Engineer: What is the target, and where does the binder sit?

Analyst: It is a DUF4829 domain-containing protein from Actinomadura, possibly just one domain of it. The site combines strands with an acidic loop. All structures and binding effects here are computed rather than measured.

Engineer: The target sequence is: MSQAAVQVMWTVDAAIDRGQGDAYRRARPFLTPEYAARSDAQPLGAVPSAWRDHRAYARVRLAPQTPEDGVPPDNARTAHRQWEVTVTPVGRDGWKGPSTRAVAFVTLTRGAGDAWRVSGVTTA

The starting nanobody, numbered sequentially like the target, is: QVQLVESGGGLVQAEGSLRLSCLVSGDVPSLYLLGWYRQAPGKQREFVARIFSNGVTYYADSVRGRFTISKDNSKKTLYLQMGSLQPEDTAVYYCRLFTVNVYWGQGTQVTVSS

Modelled complex:
């Protein structure tokens, strides 16, 4: 579940998105209602001008990582995942931008209704 | 090319306080994770505290309530305020920067006398 959410959150398309906030809204089905509401209230980040100039979209590659030291172990209600995110912008005009890398730290929470949902993402 | 330089270590009596600093220089991405680790003689290095670029913090159970991690973005400096120090806190304390790569400082010695 965390992989699909992170994939969607980083899949930005300059032709249809104003910023990453639009990608986060597409990930809403993966999020707890509380986190979805918090994410919606944040200011939208802008798509980089280079992406806009080339009508670029993100090709996203994810690799799982070992969680950082001191992260609590998974239990019946809470889990933690860590993903390396590689984004390569691909322009519709044939432009290919440089790849960038980030790390997503994902918290997952299971409510009384049994569904695991993403309750937080922090990025490095 | 990132460099981390710790300072502020020293000798202190039990129940005392110290503030460690870590100066971060070089090209640091806007998204990062900074943290403190420590290594006592004959033991494995252990996590102490971390702070993300967005301000979210985490602490090891052994230091929660006694230590506070913070950062000053304008000074590019990470801090660890250590209170209620005990002899068990004696260790070399290391600053760590994690972006996609990992960078370590050289460490600063903290010695707590009984």
């Amino acid at each position: 579940m965390s992989q699909a959410a992170v994939q969607v959150m980083w899949t930005v398309d300059a032709a249809i998105d104003r910023g990453q906030g639009d990608a986060y809204r597409r990930a809403r089905p993966f999020l707890t209602p509380e986190y979805a509401a918090r994410s919606d209230a944040q200011p939208l980040g802008a798509v980089p001008s280079a992406w806009r100039d080339h009508r670029a979209y993100a090709r996203v590659r994810l690799a799982p990582q070992t969680p950082e030291d001191g992260v609590p172990p998974d239990n019946a209600r809470t889990a933690h995942r860590q993903w390396e995110v590689t984004v390569t912008p691909v322009g519709r005009d044939g432009w290919k931008g440089p790849s960038t890398r980030a790390v997503a730290f994902v918290t997952l929470t299971r409510g009384a209704g049994d569904a695991w949902r993403v309750s937080g993402v922090t990025t490095a | 090319q990132v460099q981390l330089v710790e300072s502020g270590g020293g000798l202190v009596q039990a129940e005392g306080s110290l503030r460690l600093s870590c100066l971060v220089s070089g090209d640091v991405p806007s998204l990062y994770l900074l943290g403190w680790y420590r290594q006592a003689p004959g033991k494995q290095r252990e996590f102490v505290a971390r702070i993300f670029s967005n301000g979210v913090t985490y602490y090891a159970d052994s230091v929660r309530g006694r230590f506070t991690i913070s950062k000053d973005n304008s000074k590019k400096t990470l801090y660890l305020q250590m209170g209620s120090l005990q002899p068990e806190d004696t260790a070399v304390y290391y600053c760590r920067l994690f972006t996609v790569n990992v960078y370590w400082g050289q460490g600063t010695q903290v010695t707590v006398s009984s």

The first trial is p.Arg96Leu. The binder's Arg96, in CDR3, forms a salt bridge with the target's Glu68. What happens?

Analyst: Predicted affinity falls sharply, and no reliable pose emerges. Leucine cannot pair with a carboxylate, so that bridge is probably an anchor.

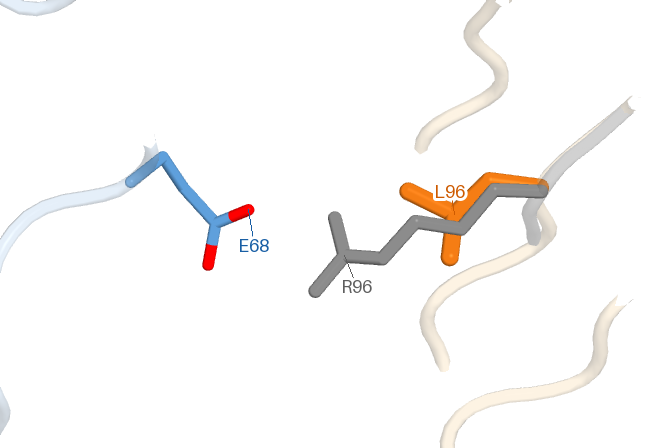
The p.Arg96Leu variant overlaid on the earlier pose near Glu68, with the old side chain gray, the new one orange and target residues blue. In every panel, a dashed line is a polar contact in that particular model; the discussion ignores those that don't recur across predictions.

Engineer: What about p.Arg96Asn with p.Phe98Thr? The binder's Phe98 rests against the target's Glu68, Val103 and Phe105.

Analyst: A large predicted loss, with the pose uncertain. Removing the charge at 96 could suffice, though the two effects cannot be separated.

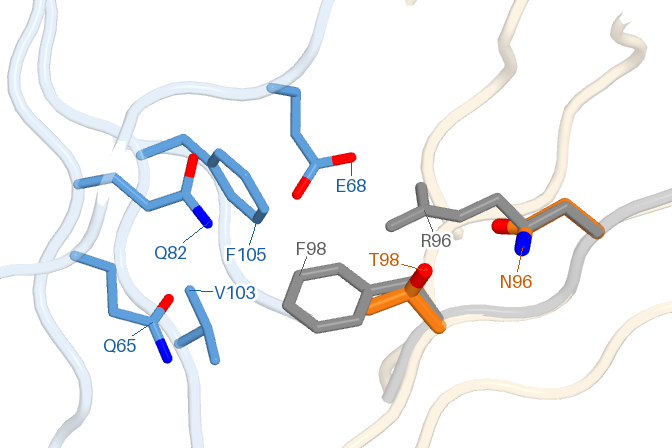
The p.Arg96Asn and p.Phe98Thr variant overlaid on the earlier pose near Glu68, Val103 and Phe105.

Engineer: In CDR1, Leu33 touches the target's Phe105. How does p.Leu33Arg fare?

Analyst: Predicted affinity drops steeply, and the binder has no dependable placement. A long, charged side chain likely fits poorly against that ring.

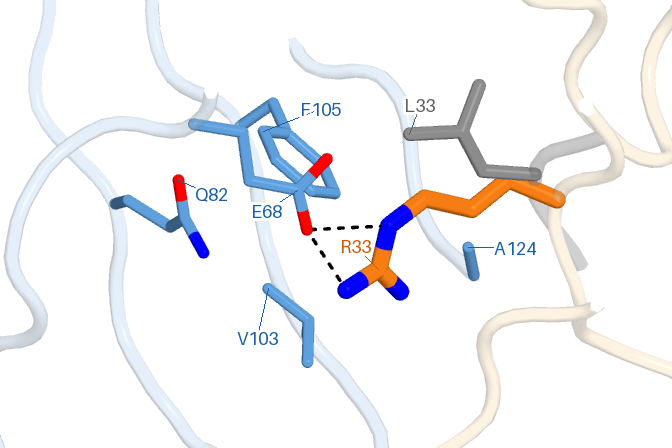
The p.Leu33Arg mutation with Glu68, Val103 and Phe105.

Engineer: Next come p.Phe52Tyr and p.Phe98Glu together. CDR2's Phe52 lies against the target's Phe105 and Thr122, and Phe98 is as before.

Analyst: The predicted loss is large, without a trustworthy pose. Glu98 may repel the target's Glu68, but this trial isolates neither mutation.

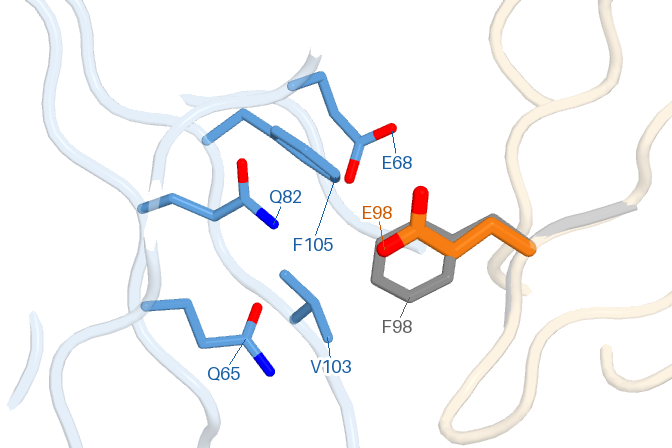
The p.Phe98Glu mutation overlaid on the earlier pose near Glu68, Val103 and Phe105.

Engineer: And p.Leu31Lys with p.Arg50Ser? Leu31 contacts the target's Thr123 and Ala124, while Arg50 hydrogen-bonds to the backbone of its Asp69.

Analyst: A predicted gain, making this the current lead. Lys31 keeps leucine's contacts, and Ser50 only grazes Asp69. Elsewhere, the binder's Tyr37 gains a hydrogen bond to Asp69, its Tyr58 meets Gly70 and Val71, and its Leu33 leaves Phe105. A smaller residue at 50 may let the target loop settle closer, but neither mutation can be credited individually.

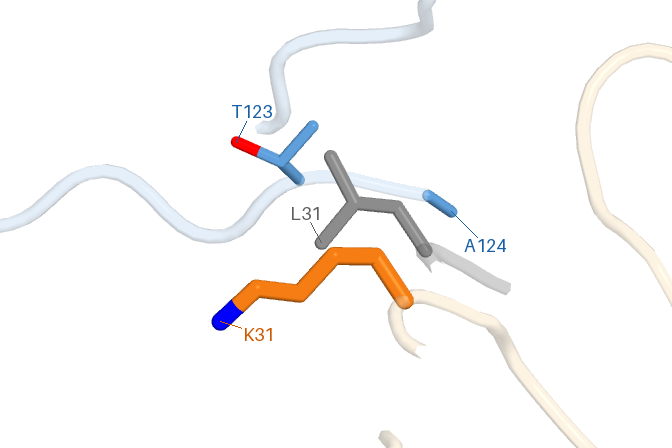
The p.Leu31Lys mutation with Thr123 and Ala124.

Engineer: Now p.Phe52Tyr alone, where the ring still meets Phe105 and Thr122?

Analyst: Predicted affinity rises, and Tyr52 joins the current lead. It keeps both partners, while Lys31 loses Ala124, so the contacts don't explain the gain. It does point to Glu98 as the earlier problem, although the background differs.

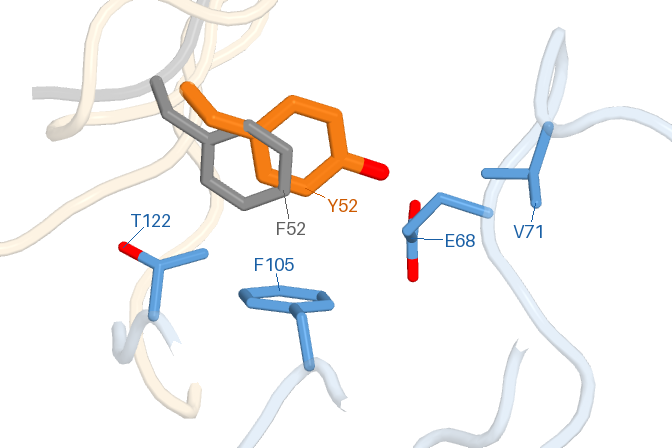
The p.Phe52Tyr mutation with Val71, Phe105 and Thr122.

Engineer: CDR3's Val100 sits against the target's Arg101 and Ala102. What does p.Val100Asp do?

Analyst: It brings a large predicted loss and no convincing pose. Despite the neighboring arginine, this spot seems to favor nonpolar packing over charge pairing.

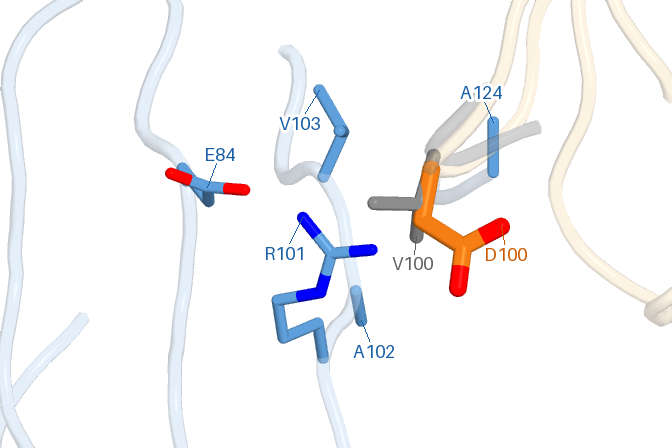
The p.Val100Asp variant overlaid on the earlier pose near Glu84, Arg101 and Ala102.

Engineer: In the current lead, Leu33 leans on the target's Glu68. What about p.Leu33Ala?

Analyst: Predicted affinity falls a long way. Ala33 merely brushes Ala124, which Lys31 also regains. A methyl group probably leaves empty the space leucine fills.

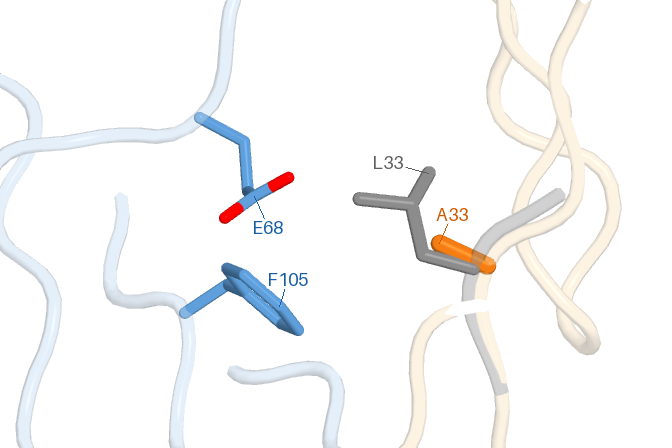
The p.Leu33Ala mutation with Glu68 and Phe105.

Engineer: How does p.Tyr52Leu compare, given tyrosine's contacts with Phe105 and Thr122?

Analyst: It is a large predicted loss. Leu52 holds Phe105 but loses Thr122, suggesting that spanning them takes a broad ring.

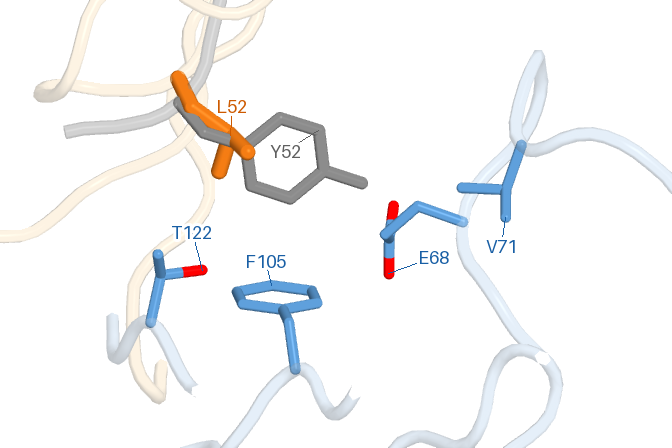
The p.Tyr52Leu mutation with Phe105 and Thr122.

Engineer: And p.Leu33Phe, replacing the leucine beside Glu68?

Analyst: Predicted affinity falls, even though Phe33 reaches both Glu68 and Phe105. The contacts don't account for that; perhaps the rigid ring crowds its neighbors.

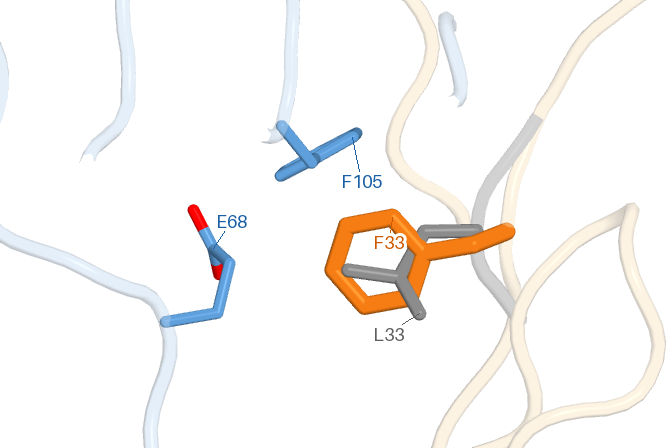
The p.Leu33Phe mutation with Glu68 and Phe105.

Engineer: CDR1's Tyr32 only skims the target's Thr123 and Ala124. What comes of p.Tyr32Ile?

Analyst: A predicted gain, carried into the current lead. Ile32 just grazes Ala124, so direct contact offers no explanation. An effect on CDR1's shape is possible.

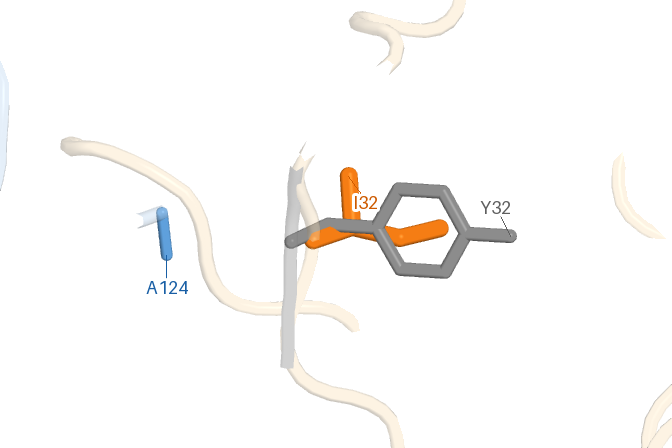
The p.Tyr32Ile mutation with Ala124.

Engineer: Then p.Phe98Lys, replacing the ring against Glu68, Val103 and Phe105?

Analyst: Predicted affinity rises, and the current lead takes Lys98. It gives up Val103 and Phe105 but lies along Glu68 and forms a salt bridge with it, as Arg96 does. Charge pairing apparently outweighs the lost packing, consistent with the loss in the Glu98 variant.

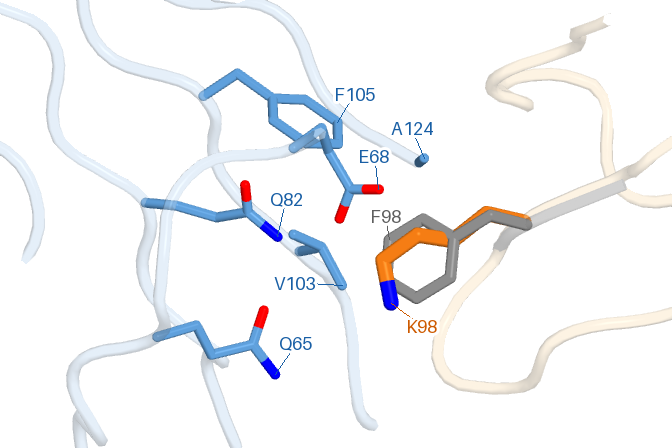
The p.Phe98Lys mutation with Glu68, Val103 and Phe105.

Engineer: What about p.Tyr52Asp, where tyrosine still spans Phe105 and Thr122?

Analyst: The predicted loss is large. Asp52 makes no lasting target contact, and the binder's Ser53 and Asn54 lose their hydrogen bond and packing, respectively, with Thr122. The ring probably supports this whole stretch of CDR2.

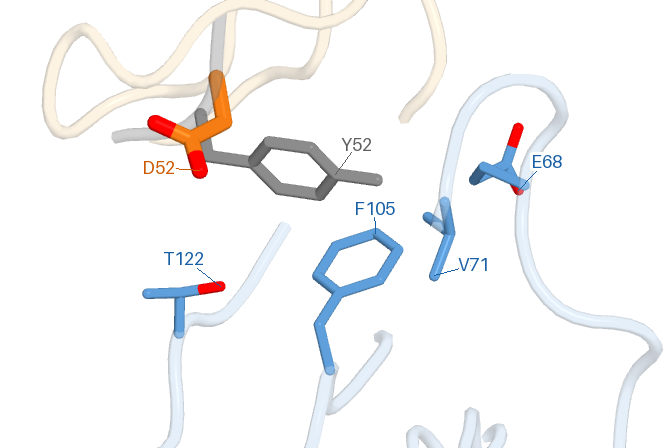
The p.Tyr52Asp mutation with Phe105 and Thr122.

Engineer: The next trial pairs p.Lys31Arg with p.Val100His. Lys31 now scarcely reaches Thr123 and Ala124, and Val100 contacts Arg101 and Ala102.

Analyst: Predicted affinity plunges, leaving the pose unresolved. Histidine may be too bulky or polar for valine's place, but this pair alone cannot establish that.

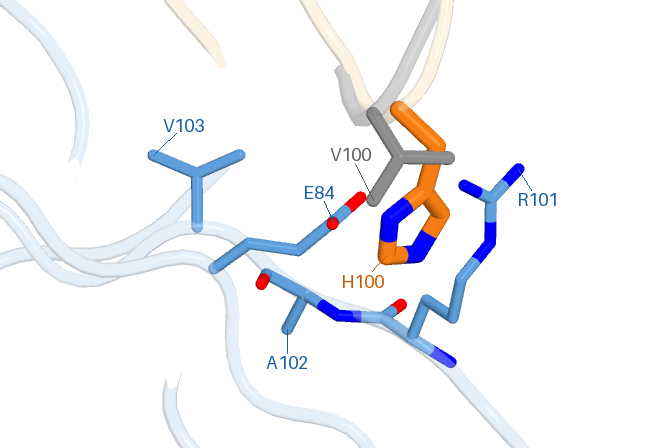
The p.Val100His mutation overlaid on the earlier pose near Arg101 and Ala102.

Engineer: And p.Leu33Pro with p.Ser53Thr? Leu33 now touches Glu68 and Phe105, while Ser53 hydrogen-bonds to Thr122 and the backbone of Thr123.

Analyst: A large predicted loss, with a shifted pose. Pro33 and Thr53 both rest on Phe105, and serine's hydrogen bonds are gone. The binder's Tyr37 leaves Asp69, Tyr52 trades Phe105 for Pro72, and Ser50 packs against Gly70 and hydrogen-bonds to its backbone. Proline's backbone constraint or threonine's extra methyl could be responsible.

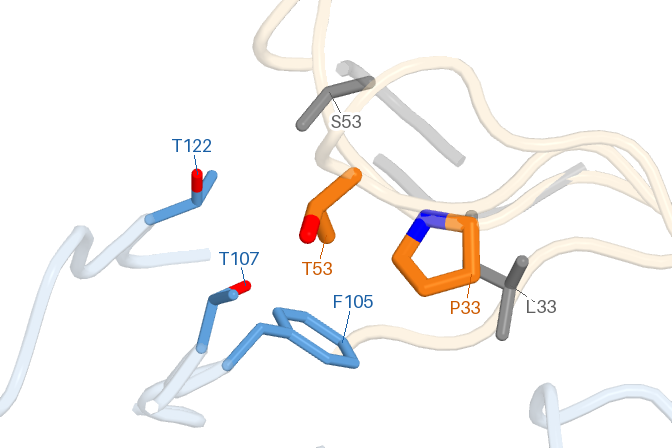
The p.Leu33Pro and p.Ser53Thr mutations with Phe105, Thr107 and Thr122, the old binder overlaid on the new pose.

Engineer: What does p.Lys31Arg do alone, from lysine's faint contact with Thr123 and Ala124?

Analyst: Predicted affinity is essentially unchanged, so Lys31 stays. Arg31 touches Thr123 and hydrogen-bonds to it, perhaps merely replacing bonds to water. This implicates His100 in the paired loss.

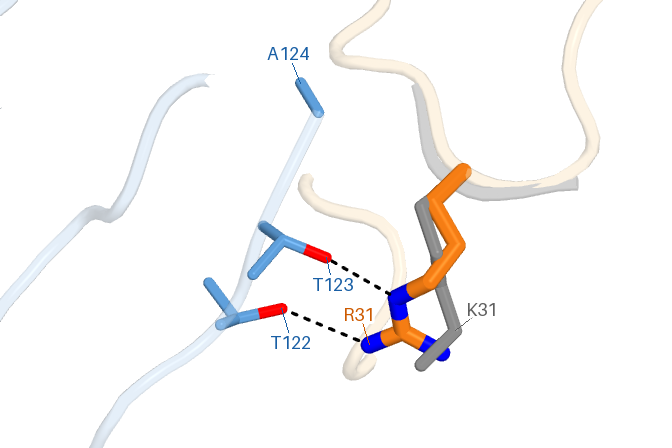
The p.Lys31Arg mutation with Thr122, Thr123 and Ala124.

Engineer: How does p.Leu33Phe fare with Ile32 and Lys98 present, and leucine touching both Glu68 and Phe105?

Analyst: Again a predicted loss. Phe33 keeps both contacts, but Lys98 gains Val103 and loses its salt bridge to Glu68. The larger ring plausibly displaces the lysine.

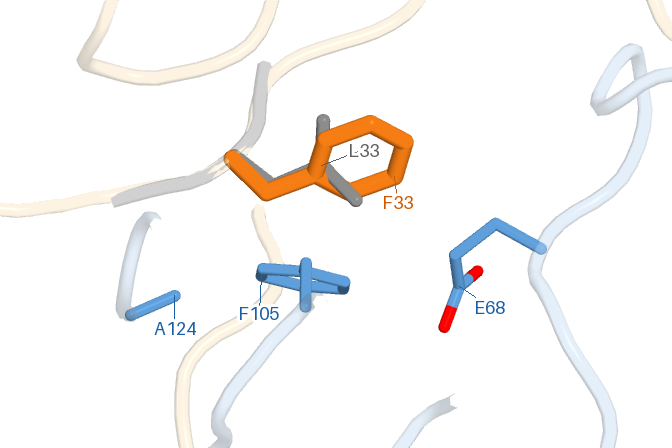
The p.Leu33Phe mutation with Glu68, Phe105 and Ala124.

Engineer: Which design comes out best overall?

Analyst: The one carrying p.Leu31Lys, p.Tyr32Ile, p.Arg50Ser, p.Phe52Tyr and p.Phe98Lys, with a large predicted gain over the start and a confidently modelled interface. Its sequence is: QVQLVESGGGLVQAEGSLRLSCLVSGDVPSKILLGWYRQAPGKQREFVASIYSNGVTYYADSVRGRFTISKDNSKKTLYLQMGSLQPEDTAVYYCRLKTVNVYWGQGTQVTVSS

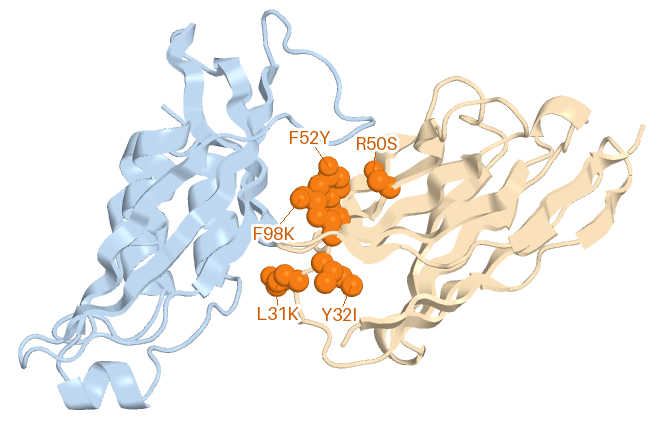
The whole final complex, with the target pale blue, the binder pale orange and side chains that differ from the start as orange spheres.

Engineer: So what does this target want from a binder?

Analyst: The predictions favor positive charges at binder positions 96 and 98, both pairing with the target's Glu68. The rest of that loop, Asp69 through Pro72, is met by the aromatic Tyr37, Phe47 and Tyr58, which stay unvaried throughout. On the strands, they favor an aromatic ring at 52, preferably tyrosine, across Phe105 and Thr122, with Ser53 hydrogen-bonding alongside. Leucine is the best fit tried at 33, between Glu68 and Phe105, and compact, nonpolar valine suits 100, against Arg101 and Ala102. Ile32 helps for unclear reasons, and Lys31 and Ser50 are supported as a pair.

They argue against removing the charge at 96 or the ring at 52, shrinking or enlarging 33, placing aspartate or histidine at 100, and probably placing an acid at 98, next to the target's Glu68.